User: My target is a DUF4398 domain-containing protein from Nitrospiraceae, possibly just one domain of it. Where does this antibody Fv sit on it?

Target: MSQSVKRAQRNSHTGIYTVLCVWSFLMAGCQEPPIHQLQEARQAVEKAKREGAYTYAPDLYSLAESELTVGEEEFYNQSRKIFWARDYSMATRLMMLAQTDAHQALALAQDEKQKSSM

Starting design: VH: QVQLQQSGPELVRPGVSVKISCKGSGYDEHGIALHWVKQSHAESLEWIGVIYPMYEYSNYNQKFKDKATMTVDISSSTAYLELARLTSEDSAIYYCARNGSYSPHIPYWGQGTLVTVSS VL: DIVMTQTPKFLLVSAGDKVTITCKASQSGTSHITWYQQKPGQSPKLLIYYTKKRFAGVPDRFTGSGYGTDFTFTISTVQAEDLAVYFCQQFHNLFYTFGGGTKVEIK

The two are predicted to dock like this:
């Protein structure tokens, strides 16, 4: 209805808790997809690739690439569920793992590349 | 020097559960993953799964997802494999193994734990 | 499901012979084949990773190669101490799959 949030908050402690719990549940049940984490993981893996990690840090790069791939698959699988059943926590953990490993692969590749040019 | 020390042999009856342990190091470090592998005979290695303690992530071979549960107690540096509803087909040597930091290959292996399910 | 088909299952050779072991993956697109040696009564020992890279301390007689779905492990001049079971292992999308093993015996 067009009632203001102000009027809903004037009702009672039970009404306030009900509104806050419903609002919290709706926000939790409509949790935002981890697009930022996905974008950062993709960018980290792509940067590591551009800086030669496939050649100079192949083991760690391939691990980061695998973590990103599995994380993207998990993200897609969750996005296909009805909104209140979605749980992006595993996709987010994989994206963070991929980002961490890609950053390490980048650092190792830059170090190995410098050793090779000396 | 990475060393993985597994618990001793288990002789159990069918239908019960067993929990074997693997004490090691580095379980509180990023990039460390622990693997469990089943060996039913000399020419058979089967990957059970991997657990990343610091990321609360685990991935199981579909064959073992209803049989095995992997956990890690980081404070005691001990990994566990629980095998449920044992049958004679579960009799095997079970290895824990650890990756090289930030690497998919697995150079560090425990000594193995023999599980025997008597009929 | 990824399947690793390892051949042969058994080799009886003389010291000095060349040993060749093959693994075929059911799914293409990986270059992450690892080779393990398991001597009697011991845990698996990593010899080769990333298809062709020798682990620290592994002698030059052990080599790996391959592309696509077909991978090869070679012992150029087998020695008596190489009596073991050898396993290939694929890493793909955080999943690990072992081959069926090859038992190598020395005459």
């Amino acid at each position: 209805m067009s009632q203001s949030v102000k009027r809903a908050q004037r009702n009672s402690h039970t009404g306030i808790y009900t509104v806050l719990c419903v609002w919290s549940f709706l926000m939790a049940g409509c949790q935002e997809p981890p697009i930022h984490q996905l974008q950062e993981a993709r960018q980290a893996v792509e940067k590591a690739k551009r800086e030669g990690a496939y050649t100079y840090a192949p083991d760690l790069y391939s691990l980061a690439e695998s973590e990103l791939t599995v994380g993207e698959e998990e993200f897609y699988n969750q996005s296909r569920k009805i909104f209140w059943a979605r749980d992006y926590s595993m996709a987010t953990r994989l994206m963070m793992l991929a980002q961490t490993d890609a950053h390490q692969a980048l650092a190792l590749a830059q170090d190995e590349k410098q050793k090779s040019s000396m | 020097q990475v060393q993985l020390q597994q618990s001793g042999p288990e002789l159990v009856r069918p239908g019960v559960s067993v929990k074997i342990s693997c004490k090691g190091s580095g379980y509180d470090e990023h990039g460390i993953a622990l693997h469990w592998v089943k060996q039913s005979h000399a020419e058979s290695l089967e990957w059970i799964g991997v657990i990343y303690p610091m990321y609360e992530y685990s991935n199981y071979n579909q064959k073992f997802k209803d049989k095995a549960t992997m956990t890690v107690d980081i404070s005691s540096s001990t990994a566990y494999l629980e095998l449920a509803r044992l049958t004679s087909e579960d009799s095997a040597i079970y290895y824990c193994a650890r990756n090289g930091s930030y690497s998919p290959h697995i150079p560090y292996w425990g000594q193995g734990t023999l599980v025997t399910v008597s009929s | 499901d990824i399947v690793m088909t390892q051949t042969p299952k058994f080799l009886l050779v003389s010291a000095g012979d060349k040993v060749t072991i093959t693994c075929k993956a059911s799914q293409s697109g990986t270059s992450h084949i690892t080779w393990y040696q398991q001597k009697p009564g011991q845990s698996p020992k990593l010899l080769i990773y990333y298809t062709k890279k020798r682990f620290a301390g592994v002698p030059d007689r052990f080599t790996g190669s391959g592309y696509g779905t077909d991978f090869t492990f070679t012992i150029s001049t087998v020695q008596a101490e190489d009596l073991a079971v050898y396993f290939c292992q694929q890493f793909h999308n955080l999943f690990y799959t072992f081959g069926g093993g090859t038992k190598v015996e020395i005459k």

Model: It sits on a helical surface. The heavy chain (HC) covers a hydrophobic patch of target M90, L94 and L97, pairs with R93, and reaches D59, L60, L63 and Q104. The light chain (LC) lies along target residues from P58 to V70.

Numbering is sequential along each chain, and residues without an HC or LC label are the target's. All structures and binding effects here are a model's predictions, not measurements. Each design is compared with the reference, the best so far.

User: What does HC Y57H + LC Y49F do?

Model: Predicted binding is much weaker. HC Y57 lies against M90 and L94, and LC Y49 against D59. The variant cannot be placed reliably, but a smaller, more polar histidine may suit the hydrophobic patch poorly.

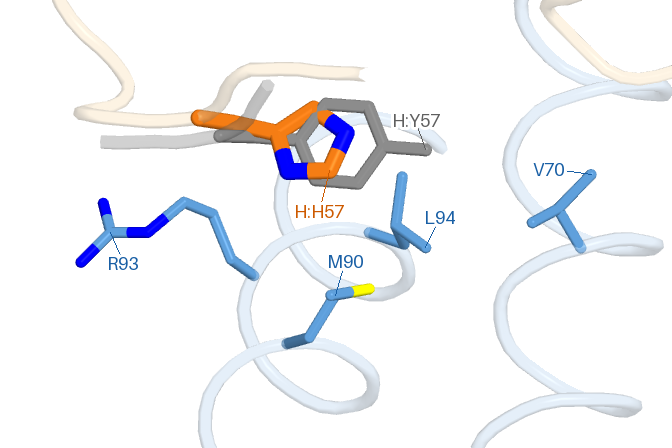
HC Y57H near target M90 and L94, with the old side chain gray, the new one orange and target residues blue. In every panel, a dashed line is a polar contact in that particular model; the description keeps to bonds found in a majority of the models.

User: And HC S103D + LC Y50F?

Model: Predicted affinity decreases sharply, and no dependable pose emerges. In the reference, LC Y50 rests on P58, while HC S103 grazes D59 and L63. Aspartate there could repel D59, though the mutations are not separated.

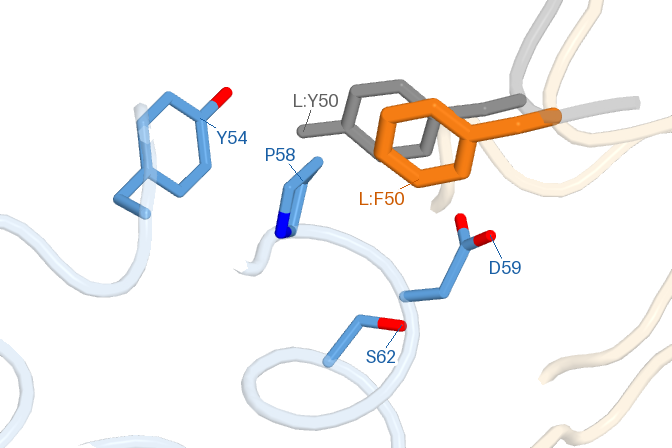
LC Y50F near target P58, D59 and S62.

User: How about HC Y55L + LC N93S?

Model: This is predicted to bind more weakly. HC Y55 contacts L97 and makes a backbone hydrogen bond with R93, while LC N93 meets V70. Both side chains shrink, possibly losing packing, but the new pose is uncertain.

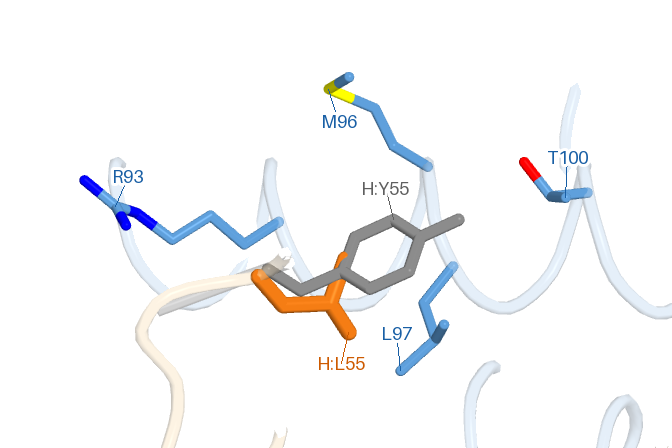
HC Y55L overlaid on the reference pose, near target R93 and L97.

User: LC F91G alone?

Model: Predicted binding is far weaker, with no trustworthy pose. The ring of LC F91, in CDR-L3, presses against S66. Glycine removes that surface and probably loosens the loop.

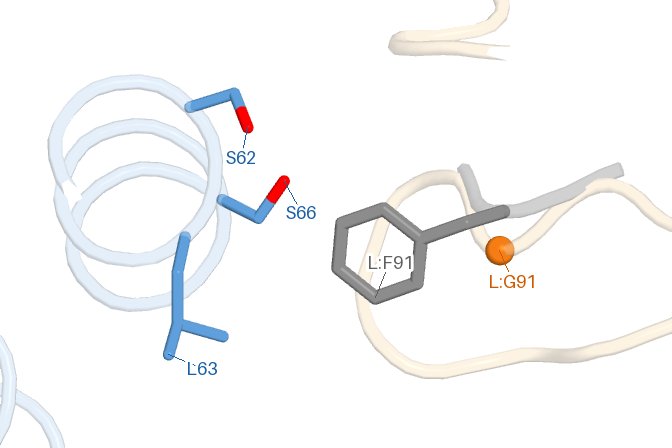
LC F91G overlaid on the reference pose, near target S62, L63 and S66.

User: What about HC A33R?

Model: Predicted affinity increases, making this the reference. The alanine in CDR-H1 has no persistent target contact, whereas arginine reaches L63. Its long hydrocarbon stem plausibly supplies packing, as no salt bridge appears.

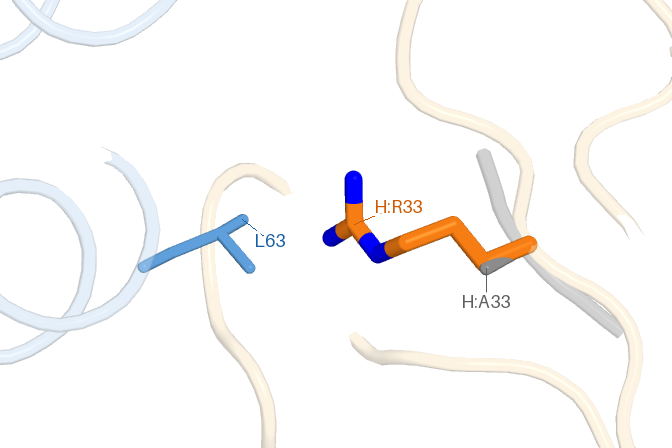
HC A33R beside target L63.

User: HC Y55L + LC H32R?

Model: Predicted binding is weaker. HC L55 still contacts L97, and LC R32 settles against S62, where histidine only brushes D59 and S62. These contacts do not explain the decline, although both designs containing HC Y55L lose ground.

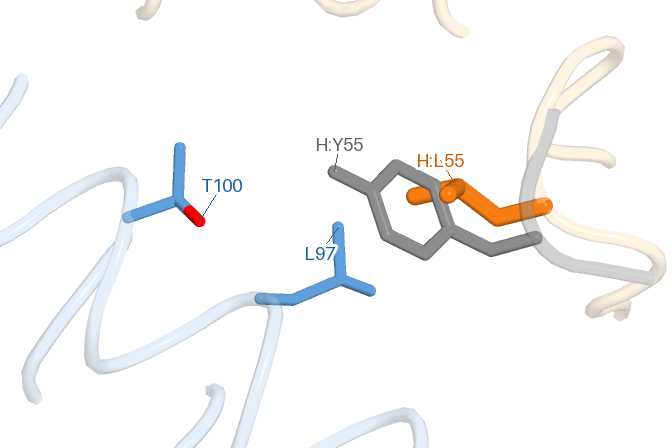
HC Y55L near target L97 and T100.

User: HC Y52W + HC S103P?

Model: It is predicted to bind much more weakly, and its placement is unclear. Tryptophan might crowd the spot where HC Y52 meets L97, or proline might distort CDR-H3 beside D59 and L63.

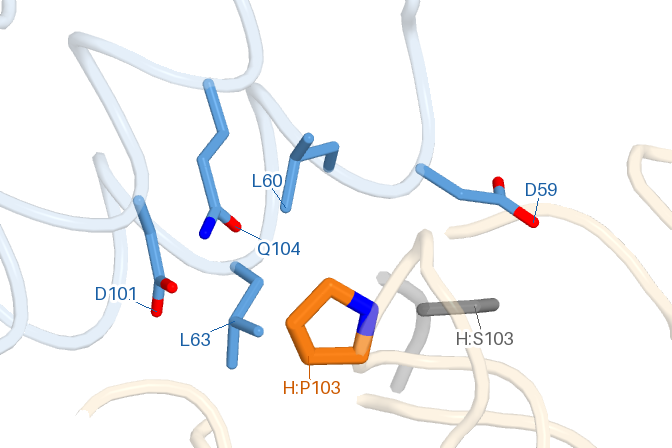
HC S103P near target D59, L60 and L63.

User: LC F91H + LC L94D?

Model: Predicted affinity decreases greatly, leaving no reliable pose. LC F91 contacts S66, and LC L94 spans S66, E67 and V70. Both become more polar, and aspartate would likely put a negative charge beside E67.

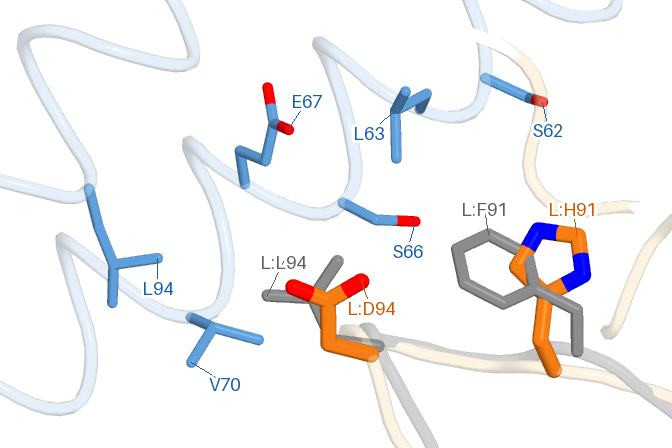
LC F91H + LC L94D overlaid on the reference pose, near target S66, E67 and V70.

User: HC Y55F + LC Y50P?

Model: Predicted binding is about the same, so the reference stays. HC F55 keeps the L97 contact, suggesting the hydroxyl is dispensable. LC P50 lets go of P58, perhaps offset by new packing of HC E56 on R93 and HC S103 on D59.

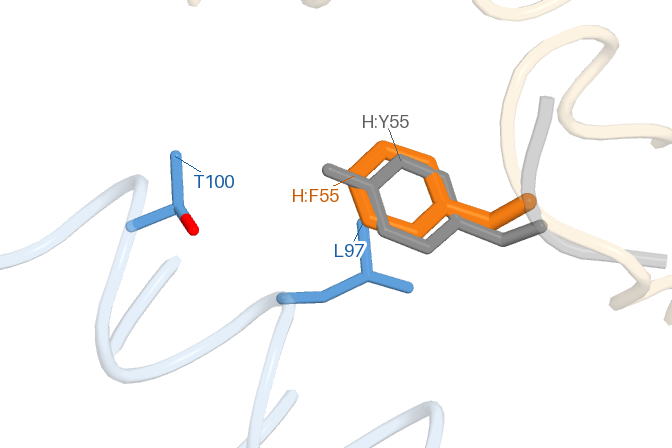
HC Y55F near target L97 and T100.

User: HC P104L + LC H32K?

Model: This is predicted to bind more tightly and becomes the reference. HC P104 contacts D59, while leucine adds L63 and a backbone hydrogen bond with D59. Unlike proline, it has a backbone NH to donate.

LC K32 only skims P58 instead of D59 and S62. Elsewhere, LC Y50 gains packing on D59 and LC N93 loses it on V70. The leucine looks the likelier contributor, but it is not isolated.

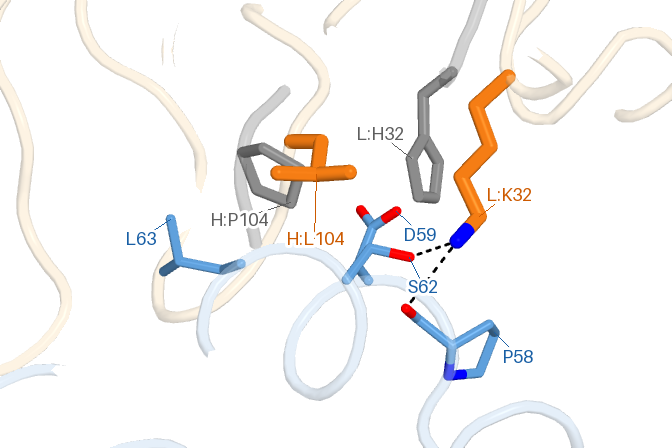
HC P104L + LC H32K near target P58, D59, S62 and L63.

User: HC S103L + LC N93F?

Model: Predicted binding is much weaker, without a settled pose. HC S103 lightly touches D59, and LC N93 skirts S66, T69, V70 and E73. Light contact need not mean spare room, and either larger side chain might crowd the interface.

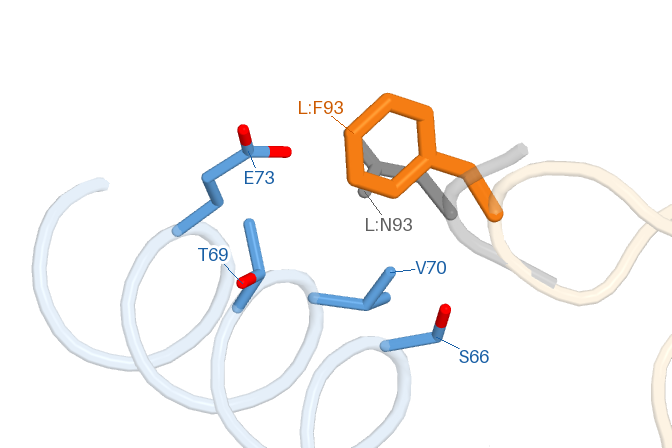
LC N93F near target S66, T69, V70 and E73.

User: HC Y57G + HC L104N?

Model: Predicted affinity decreases steeply. HC G57 gives up M90, L94 and L97 and merely grazes R93. HC N104 keeps the backbone hydrogen bond with D59 and adds another bond to it, but loses L63.

HC Y52 also loses a hydrogen bond to E67, and HC E56 its hydrogen bond and salt bridge with R93. New contacts from HC Y102 to L108 and LC N93 to V70 apparently cannot compensate.

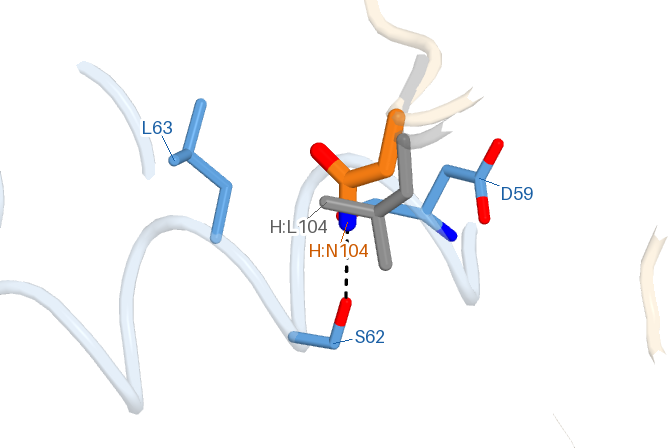
HC L104N near target D59, S62 and L63.

User: HC H30T + HC L104P?

Model: The pair is predicted to bind far more weakly. HC position 30 has no lasting target contact either way. HC P104 still meets D59 and L63 but loses the backbone hydrogen bond, suggesting that bond matters, though an indirect threonine effect remains possible.

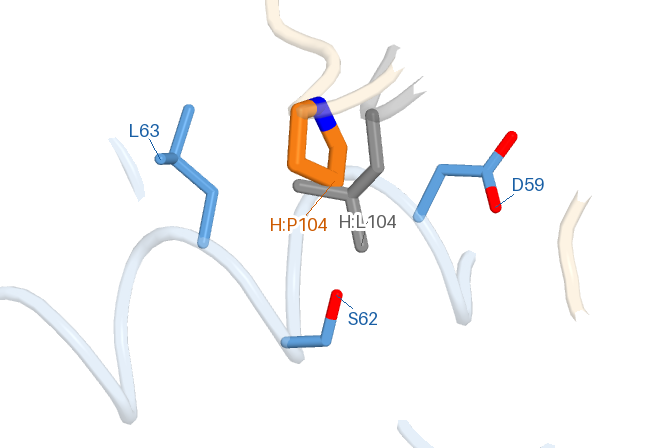
HC L104P near target D59, S62 and L63.

User: HC R33P + LC K32R?

Model: Predicted binding is far weaker. Proline abandons the L63 contact of HC R33, and LC Y50 comes off D59. LC R32 trades a faint P58 contact for a hydrogen bond to S62, and LC N93 regains V70. Losing HC R33 probably matters, given its benefit alone.

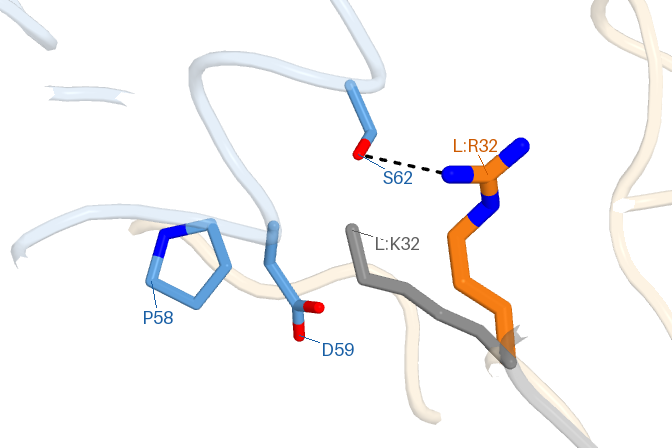
LC K32R near target P58, D59 and S62.

User: HC Y57F + HC S101K?

Model: Predicted affinity increases, so this becomes the reference. HC F57 retains M90, L94 and L97, and a ring without a hydroxyl may suit that patch. HC position 101 makes no stable target contact before or after, and HC E56 loses its salt bridge with R93. The contacts leave the gain unexplained.

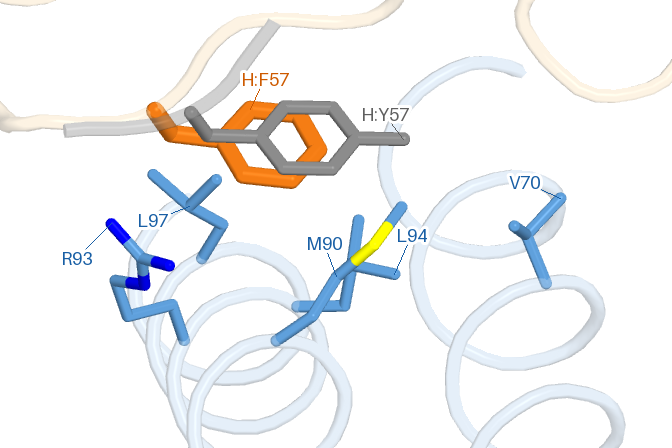
HC Y57F near target M90, L94 and L97.

User: Which design is best overall, and what does this target want?

Model: The best carries HC A33R + HC Y57F + HC S101K + HC P104L + LC H32K. Its predicted binding is much stronger than the starting design's, with moderate confidence in the interface.

Final design: VH: QVQLQQSGPELVRPGVSVKISCKGSGYDEHGIRLHWVKQSHAESLEWIGVIYPMYEFSNYNQKFKDKATMTVDISSSTAYLELARLTSEDSAIYYCARNGKYSLHIPYWGQGTLVTVSS VL: DIVMTQTPKFLLVSAGDKVTITCKASQSGTSKITWYQQKPGQSPKLLIYYTKKRFAGVPDRFTGSGYGTDFTFTISTVQAEDLAVYFCQQFHNLFYTFGGGTKVEIK

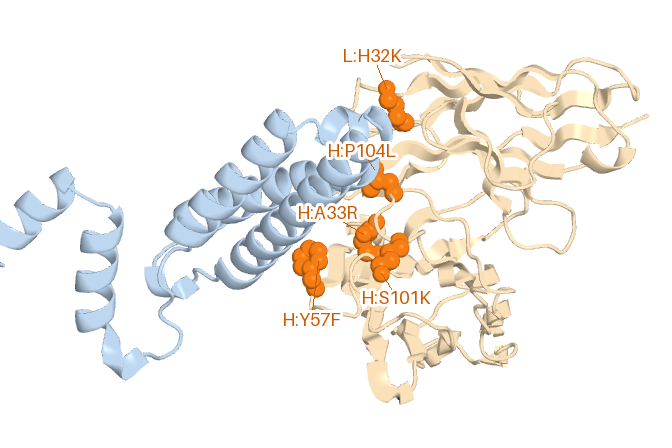
The final complex, with the target pale blue, the binder pale orange and changed side chains as orange spheres.

The predictions favor aromatic rings at HC 52, 55 and 57 over the hydrophobic patch around L97, with HC Y52 also bonding to E67 and HC E56 to R93. They favor a long arginine at HC 33 reaching L63, and leucine at HC 104, combining L63 packing with a backbone hydrogen bond to D59. HC Y102 covers L60, Q104 and L108, while hydrophobic LC F91 and LC L94 cover S66, E67 and V70.

They disfavor stripping these side chains or making the hydrophobic ones polar, replacing the small HC S103, placing acids beside D59 or E67, and putting proline at HC 33 or 104. Only HC A33R and LC F91G are tested alone, so the other preferences are more tentative.